Interviewer: How does a small protein grip an exposed beta strand whose backbone needs hydrogen bonds and whose side chains mix greasy surface with positive charge? That is the problem posed by our target, a DUF4286 domain-containing protein from Cytophagales.

The target sequence is: MVVYNITVNISYQAEKDWLHYMKSVYIPEILASELPLECKLLRLLTEIENEGSTYTTQFKFRTMEDFLAYQTDFQPALQERHHELFNGQYVSFRTLLEEA

The starting 65-residue minibinder is: MEIFRHGNVTVIVDKYGELDVYVRPRSDTITYRFRLVTRKGYVLFFVEEYDDGKLIKIIIVTIRR

Co-folded model of the target and the binder:
Amino acid sequence: MVVYNITVNISYQAEKDWLHYMKSVYIPEILASELPLECKLLRLLTEIENEGSTYTTQFKFRTMEDFLAYQTDFQPALQERHHELFNGQYVSFRTLLEEA
Amino acid sequence: MEIFRHGNVTVIVDKYGELDVYVRPRSDTITYRFRLVTRKGYVLFFVEEYDDGKLIKIIIVTIRR
Repeated sequence: MVVYNITVNISYQAEKDWLHYMKSVYIPEILASELPLECKLLRLLTEIENEGSTYTTQFKFRTMEDFLAYQTDFQPALQERHHELFNGQYVSFRTLLEEA
Repeated sequence: MEIFRHGNVTVIVDKYGELDVYVRPRSDTITYRFRLVTRKGYVLFFVEEYDDGKLIKIIIVTIRR
């Protein structure tokens, strides 16, 4: 099982629109690829001094092959569109994990 | 694109300013903490490496917003 986390700090000004976009467009499109088994959108509760809210979007893939197919075939367009909509309002980092 | 390498940690900053983070722990006692500290105009991204709960390395990447 491969876990892929996209962690985003989103400005307070854009947060409501960003959550709507993630729930209504971004996540449904990834799930429609049928490559990930599930997705969870989680809010970081222990932030102390950030100017915005931090969320992680967690995708689980059955295999590395399924993740690589998603990364190749779907992620570039999804990343570009997200950037077009929210540029200047977010910072993100991505981590790839394996269940131990 | 910028690449930051330090030991078992690689951070790649792509053309959108988004980060890919790769860590390769060498033993079961190694854990990592990722932290974002956001300010107006910039972000500090920390990768903290712990061995058996003791902090042994910090990598800091500065990102302009």

Designer: It lays a strand alongside, with binder L19 and V21 making backbone hydrogen bonds to target S92 and R94. Binder D14, E18 and D20 form salt bridges with target R94, several hydrophobic side chains surround target F93, and binder residues 36 to 39 follow the target loop around N50. All structures and binding outcomes here are computed predictions, untested by experiment. Each mutant is built from, and compared with, the best design so far, called the parent sequence.

Interviewer: The first mutant changes the binder's D to W at position 20, V to M at 21 and V to Q at 37. D20 pairs with target R94, V21 lies against target F93 and T95, and V37 grazes target N50. How is binding affected?

Designer: Negatively, by prediction. W20 contacts target Y4, Q75 and R94, while M21 and Q37 keep the old contacts. Both D20 and D14 lose their salt bridges, which may outweigh the added packing.

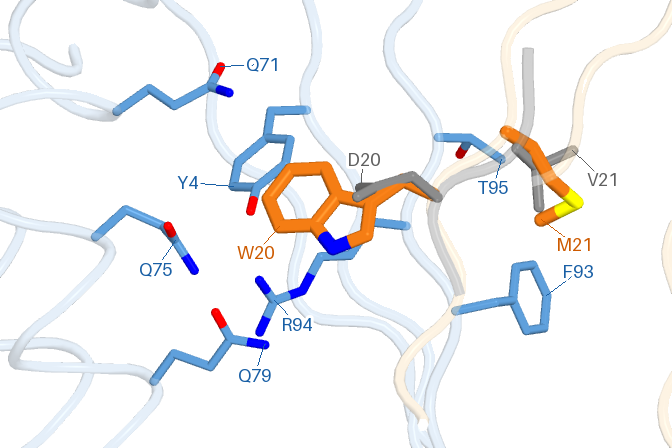
V to M at 21 and D to W at 20, with old side chains gray, new ones orange, and target residues, including Y4, F93 and R94, blue. The close-ups each come from a single predicted structure, whose polar contacts are dashed; the text counts only contacts that most of the models share.

Interviewer: Binder F45 rests on target F93. What is the predicted consequence of F to L at position 45?

Designer: Decline. Leucine still reaches F93, but probably covers it less fully than an aromatic ring does.

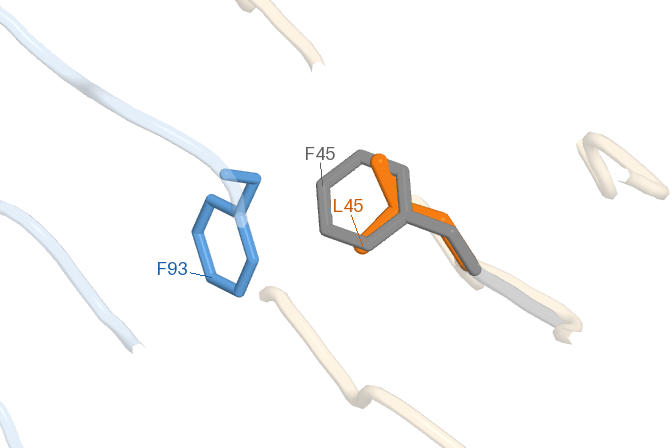
F to L at 45, beside target F93.

Interviewer: Next come D to L at position 14, F to Y at 34 and T to S at 38. On the target, D14 bonds to Q79 and R94, F34 covers F93 and T95, and T38 meets N9, N50 and E51. Does this strengthen binding?

Designer: No, predicted binding gets much weaker, and no reliable bound arrangement emerges. Losing a salt bridge and threonine's methyl group could both matter, but the three effects cannot be separated.

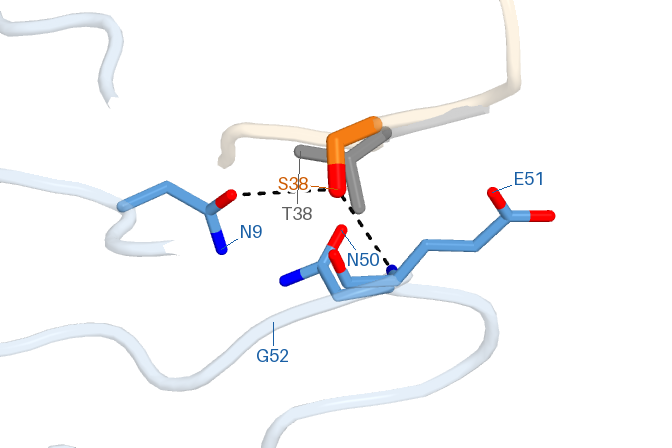
T to S at 38, near target N9, N50 and E51.

Interviewer: Take V to E at position 21, where valine touches target F93 and T95, with T to Y at 38, beside target N50. Does that compromise recognition?

Designer: Yes, severely in the prediction, which cannot place the binder with confidence. A charge against hydrophobic surface and a bulky ring against the loop are both plausible causes.

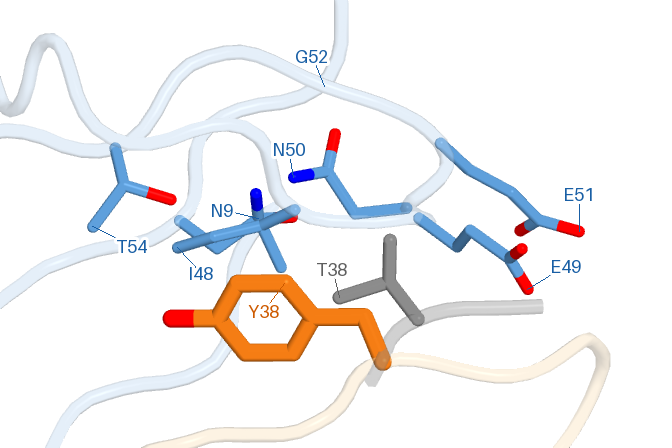
T to Y at 38, with target N9, T54 and the loop around N50.

Interviewer: Now D to A at position 20, F to V at 34 and R to E at 65, whose original side chains meet target R94, F93 with T95, and V91, respectively. Is this a stronger or weaker binder than the parent sequence?

Designer: A far weaker one, as modelled, with no trustworthy complex to inspect. Removing a salt bridge, shrinking a ring and reversing a charge may each contribute.

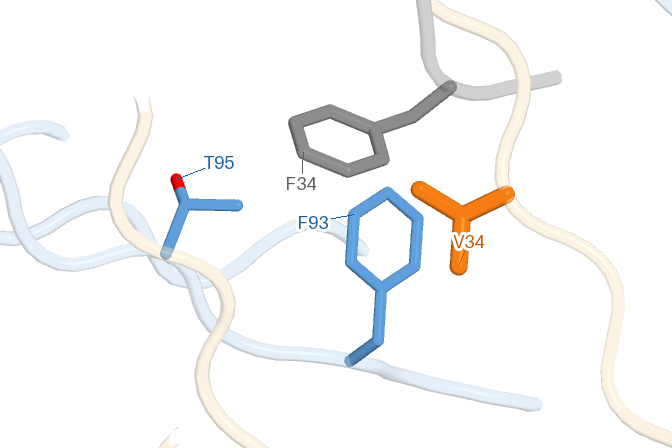
F to V at 34, beside target F93 and T95.

Interviewer: What about F to Y at position 34 alone, over target F93 and T95? Does that mutant bind less well?

Designer: No, it is predicted to bind better, and becomes the parent sequence. Tyrosine touches the same two residues, so the contacts don't explain the gain. It does suggest that the trouble in the earlier mutant containing Y34 involves position 14 or 38.

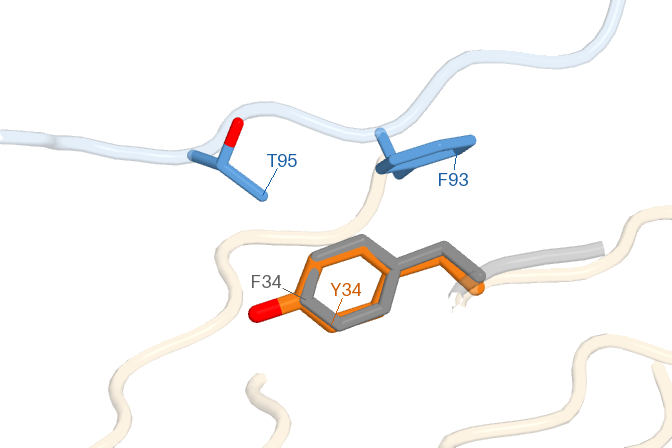
F to Y at 34, beside target F93 and T95.

Interviewer: Binder E18 hydrogen-bonds to and lies against target Q79 and Y90, and pairs with R94. How does E to D at position 18 affect binding?

Designer: Negatively, the prediction says. Aspartate keeps those hydrogen bonds and the salt bridge, but its packing shifts to target S92. Glutamate's extra methylene apparently gives a better fit against Q79 and Y90.

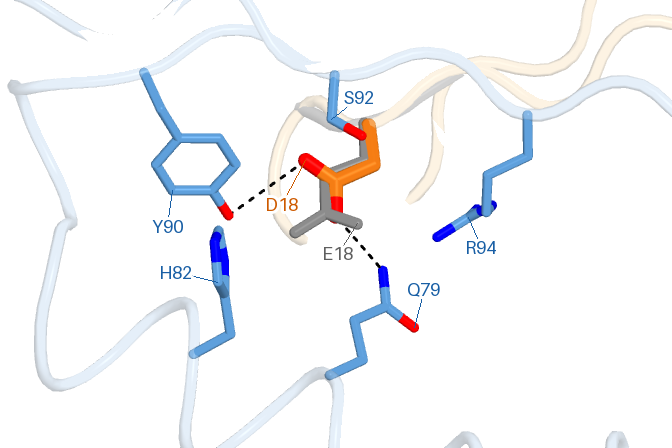
E to D at 18, among target Q79, Y90, S92 and R94.

Interviewer: Consider L to H at position 19 and K to F at 40. L19 pairs with the target strand and touches F93, while K40 only brushes target E51. A verdict on the predicted consequence?

Designer: Decline, and a steep one, leaving the binder's placement uncertain. I suspect polar histidine suits F93 poorly, though the mutation at 40 may share the blame.

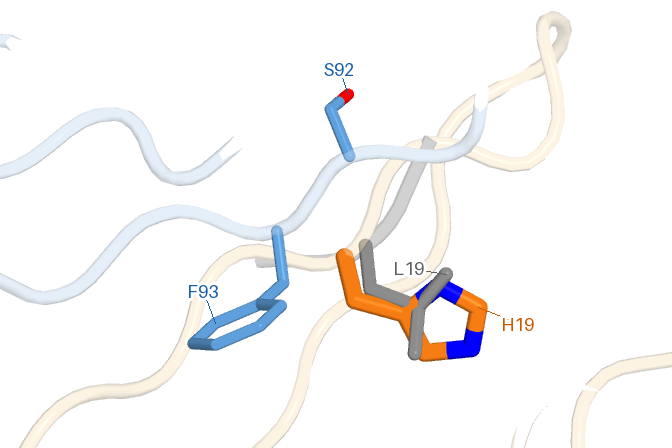
L to H at 19, beside target S92 and F93.

Interviewer: Next are Y to E at position 22, Y back to F at 34 and L to Y at 36. On the target, Y22 skims Q71, Y34 covers F93 and T95, and L36 touches F93 while its backbone bonds to N50. Do they strengthen binding?

Designer: No, computed binding gets much weaker. Y36 adds hydrogen bonds to target N9 and T54, F34 keeps its partners, and E22 has no lasting contact. However, binder V21 loses its packing and T38 its bond to target E51. The larger residue at 36 may displace its neighbors, on top of the cost of giving up Y34.

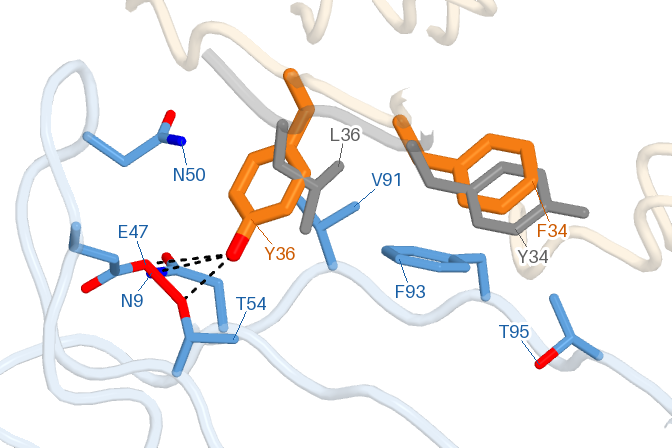
L to Y at 36 and Y to F at 34, with target N9, N50, T54, F93 and T95.

Interviewer: Binder T38 bonds to target N50 and E51, and F45 leans on target F93. Does T to S at position 38 with F to V at 45 compromise recognition?

Designer: Yes, predicted recognition suffers badly, and no dependable complex appears. Both mutations trim away carbon surface, and the earlier leucine already suggests that shrinking position 45 is costly.

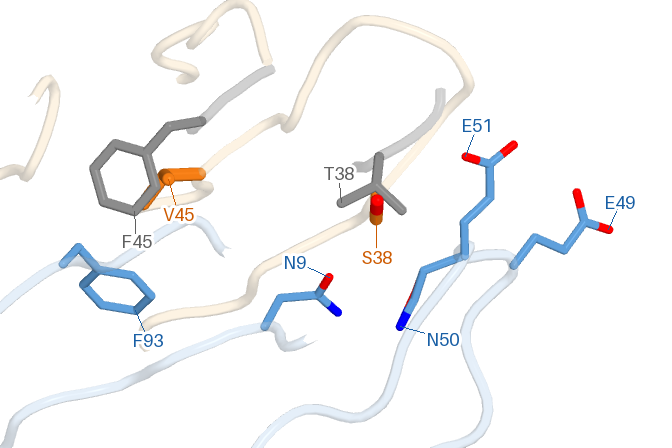
T to S at 38 and F to V at 45, with target N50, E51 and F93.

Interviewer: Now Y to I at position 16, L to M at 19 and D to M at 20. Y16 lies along target helix residues Q79, E80 and H83, L19 meets target F93, and D20 pairs with target R94. Stronger or weaker?

Designer: Much weaker, by prediction. I16 loses target E80, M19 keeps leucine's contacts, and M20 trades the salt bridge for packing against target Y4 and R94. Binder R39 gains a salt bridge to target E49, but V21 leaves F93. The losses at 16 and 20 seem the likeliest causes.

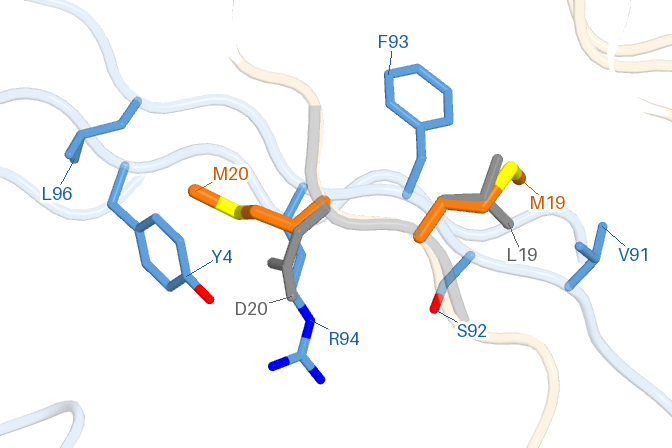
L to M at 19 and D to M at 20, near target Y4, S92, F93 and R94.

Interviewer: With Y to N at position 16, on that same target helix, and T to E at 38, against target N50 and E51, does the mutant bind less well?

Designer: Yes, it is expected to bind far less well, and its position is unresolved. Asparagine offers the helix less surface, and glutamate may be repelled by the acidic target loop.

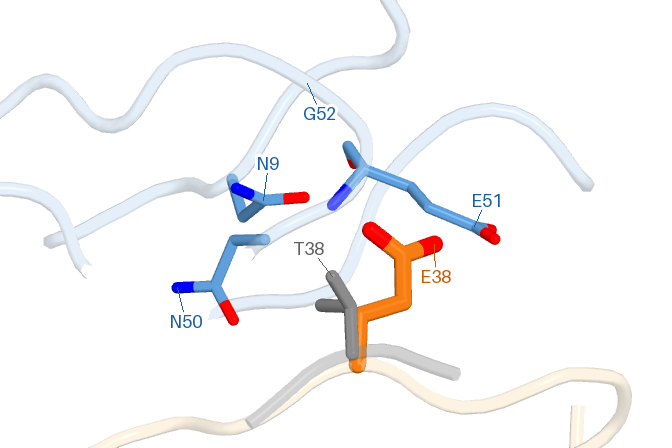
T to E at 38, overlaid on the parent sequence's pose, near target N9, N50 and E51.

Interviewer: Binder L36 touches target F93 and bonds through its backbone to N50. How is binding affected by L to V at position 36?

Designer: Negatively, as modelled. Valine touches target V91 and F93 but loses the N50 bond. Binder T38 also loses its backbone bond and packing with N50, and its bond to E51. Branching close to the backbone may shift this strand away from the loop.

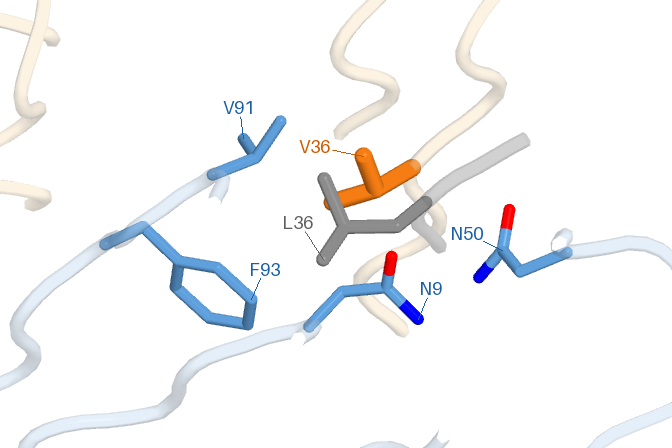
L to V at 36, with target N50, V91 and F93.

Interviewer: Take L to M at position 19, beside target F93, with T to V at 38, where threonine hydrogen-bonds to target N50 and E51. The predicted consequence?

Designer: Improvement, so both enter the parent sequence. M19 preserves the strand pairing and F93 contact. V38 gives up the hydroxyl's bonds, but keeps the backbone bond to N50 and nestles against target N9 and N50. Threonine's shape may matter more than its polarity, although neither mutation is tested alone.

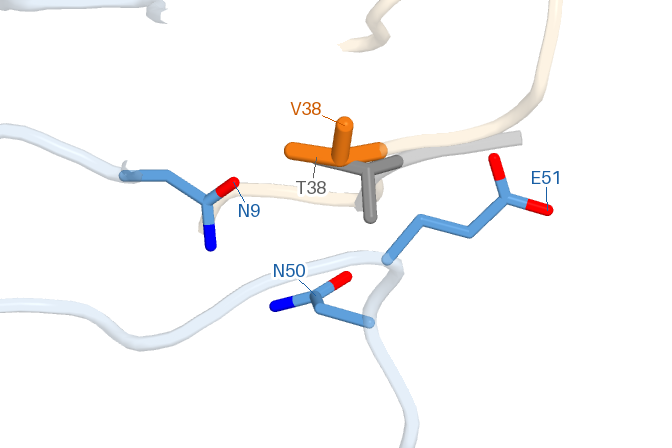
T to V at 38, beside target N9, N50 and E51.

Interviewer: Next, Y to H at position 16, Y to H at 34 and V to R at 38. These sit on the target's helix, its F93 and T95, and its N9 and N50, respectively. Does binding strengthen?

Designer: No, it is predicted to weaken greatly. H16 hydrogen-bonds to target E80 and H83 but covers less helix, and H34 keeps its partners. R38 bonds to target N9, S11, E51 and Q89 while losing N50. The new polar bonds may not repay the lost contacts and the cost of shedding water.

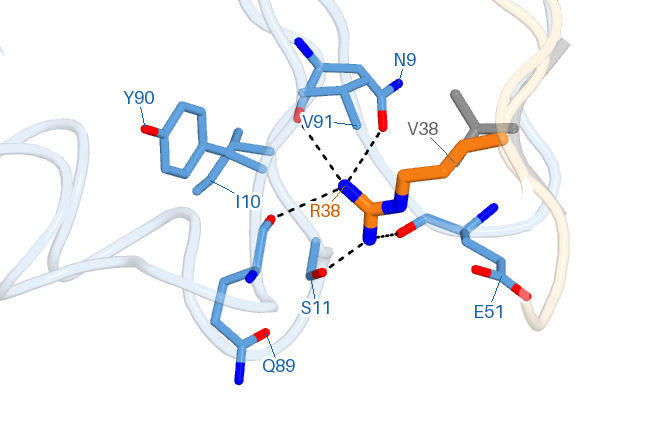
V to R at 38, among target N9, S11, E51 and Q89.

Interviewer: Does L to H at position 36, where leucine meets target F93 and N50, compromise recognition?

Designer: Yes, heavily, in the prediction. Histidine retains both contacts and adds target V91 and S92, so lost contacts don't explain it. Partly burying a polar ring in this hydrophobic patch is probably unfavorable.

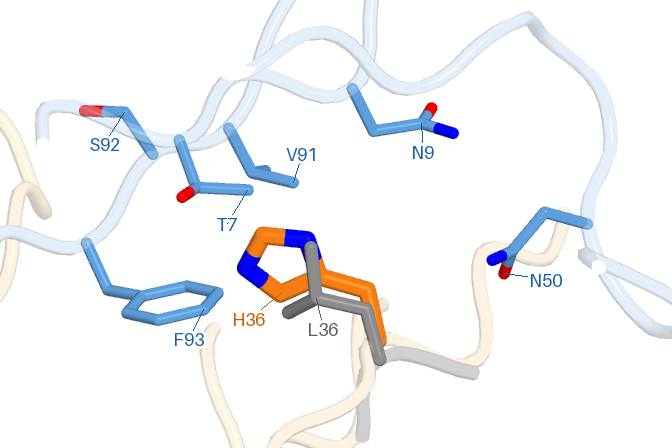
L to H at 36, with target N50, V91, S92 and F93.

Interviewer: Consider D to P at position 28, R to A at 33 and V to A at 43. D28 and R33 have no persistent target contact, and V43 touches target V91. Does this mutant bind less well?

Designer: No, it is predicted to bind better, and all three carry forward. A43 still touches V91, while P28 and A33 stay out of the interface. Proline might stiffen its loop, or alanine allow a closer approach, but the contacts at these positions don't settle it.

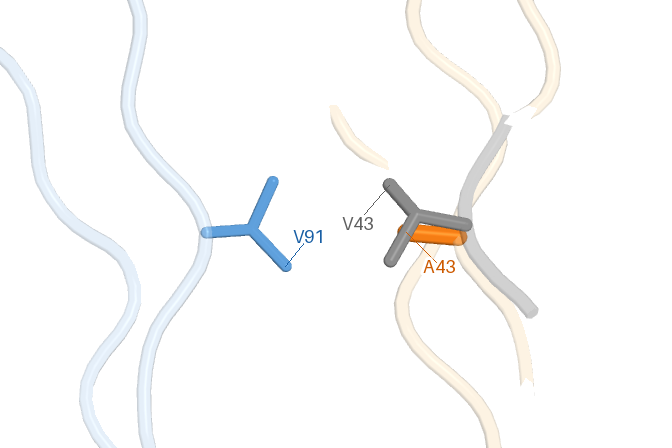
V to A at 43, beside target V91.

Interviewer: Which design comes out best overall?

Designer: That last mutant, with this sequence: MEIFRHGNVTVIVDKYGEMDVYVRPRSPTITYAYRLVVRKGYALFFVEEYDDGKLIKIIIVTIRR

Its predicted binding is far better than the starting design's, and its interface is modelled with confidence. It carries M19, P28, A33, Y34, V38 and A43. Along the target loop, binder V37 now rests on I48 and K40 on E51, while V38 makes a backbone bond with E51.

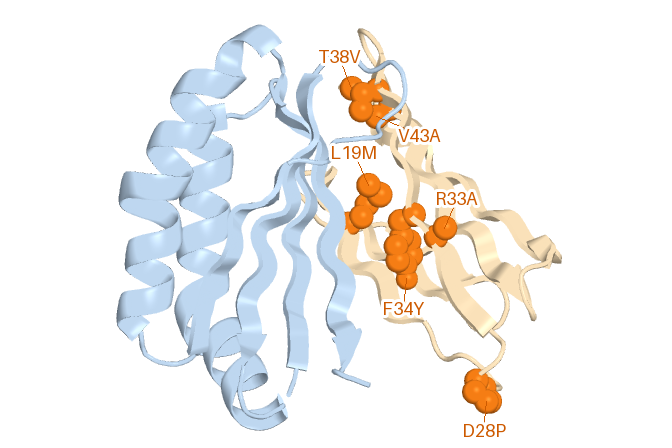
The final complex, with the target pale blue, the binder pale orange and side chains that differ from the start as orange spheres.

Interviewer: So what does this target want from a binder?

Designer: The predictions favor backbone pairing from binder positions 19 and 21 to target S92 and R94, with a largely hydrophobic cover for target F93: methionine at 19, valine at 21, tyrosine at 34, leucine at 36 and phenylalanine at 45. They favor acids at 14, 18 and 20 around target R94, with glutamate's reach at 18, and tyrosine at 16 against the helix. Position 38 seems to suit a compact, branched residue whose backbone bonds to target N50. The evidence is clearest at 18, 34, 36 and 45, where single mutations isolate the effect.

The predictions discourage removing those acids, shrinking the aromatic contacts, putting histidine or a charge against F93, and placing bulky or charged residues at 38, even when that adds hydrogen bonds.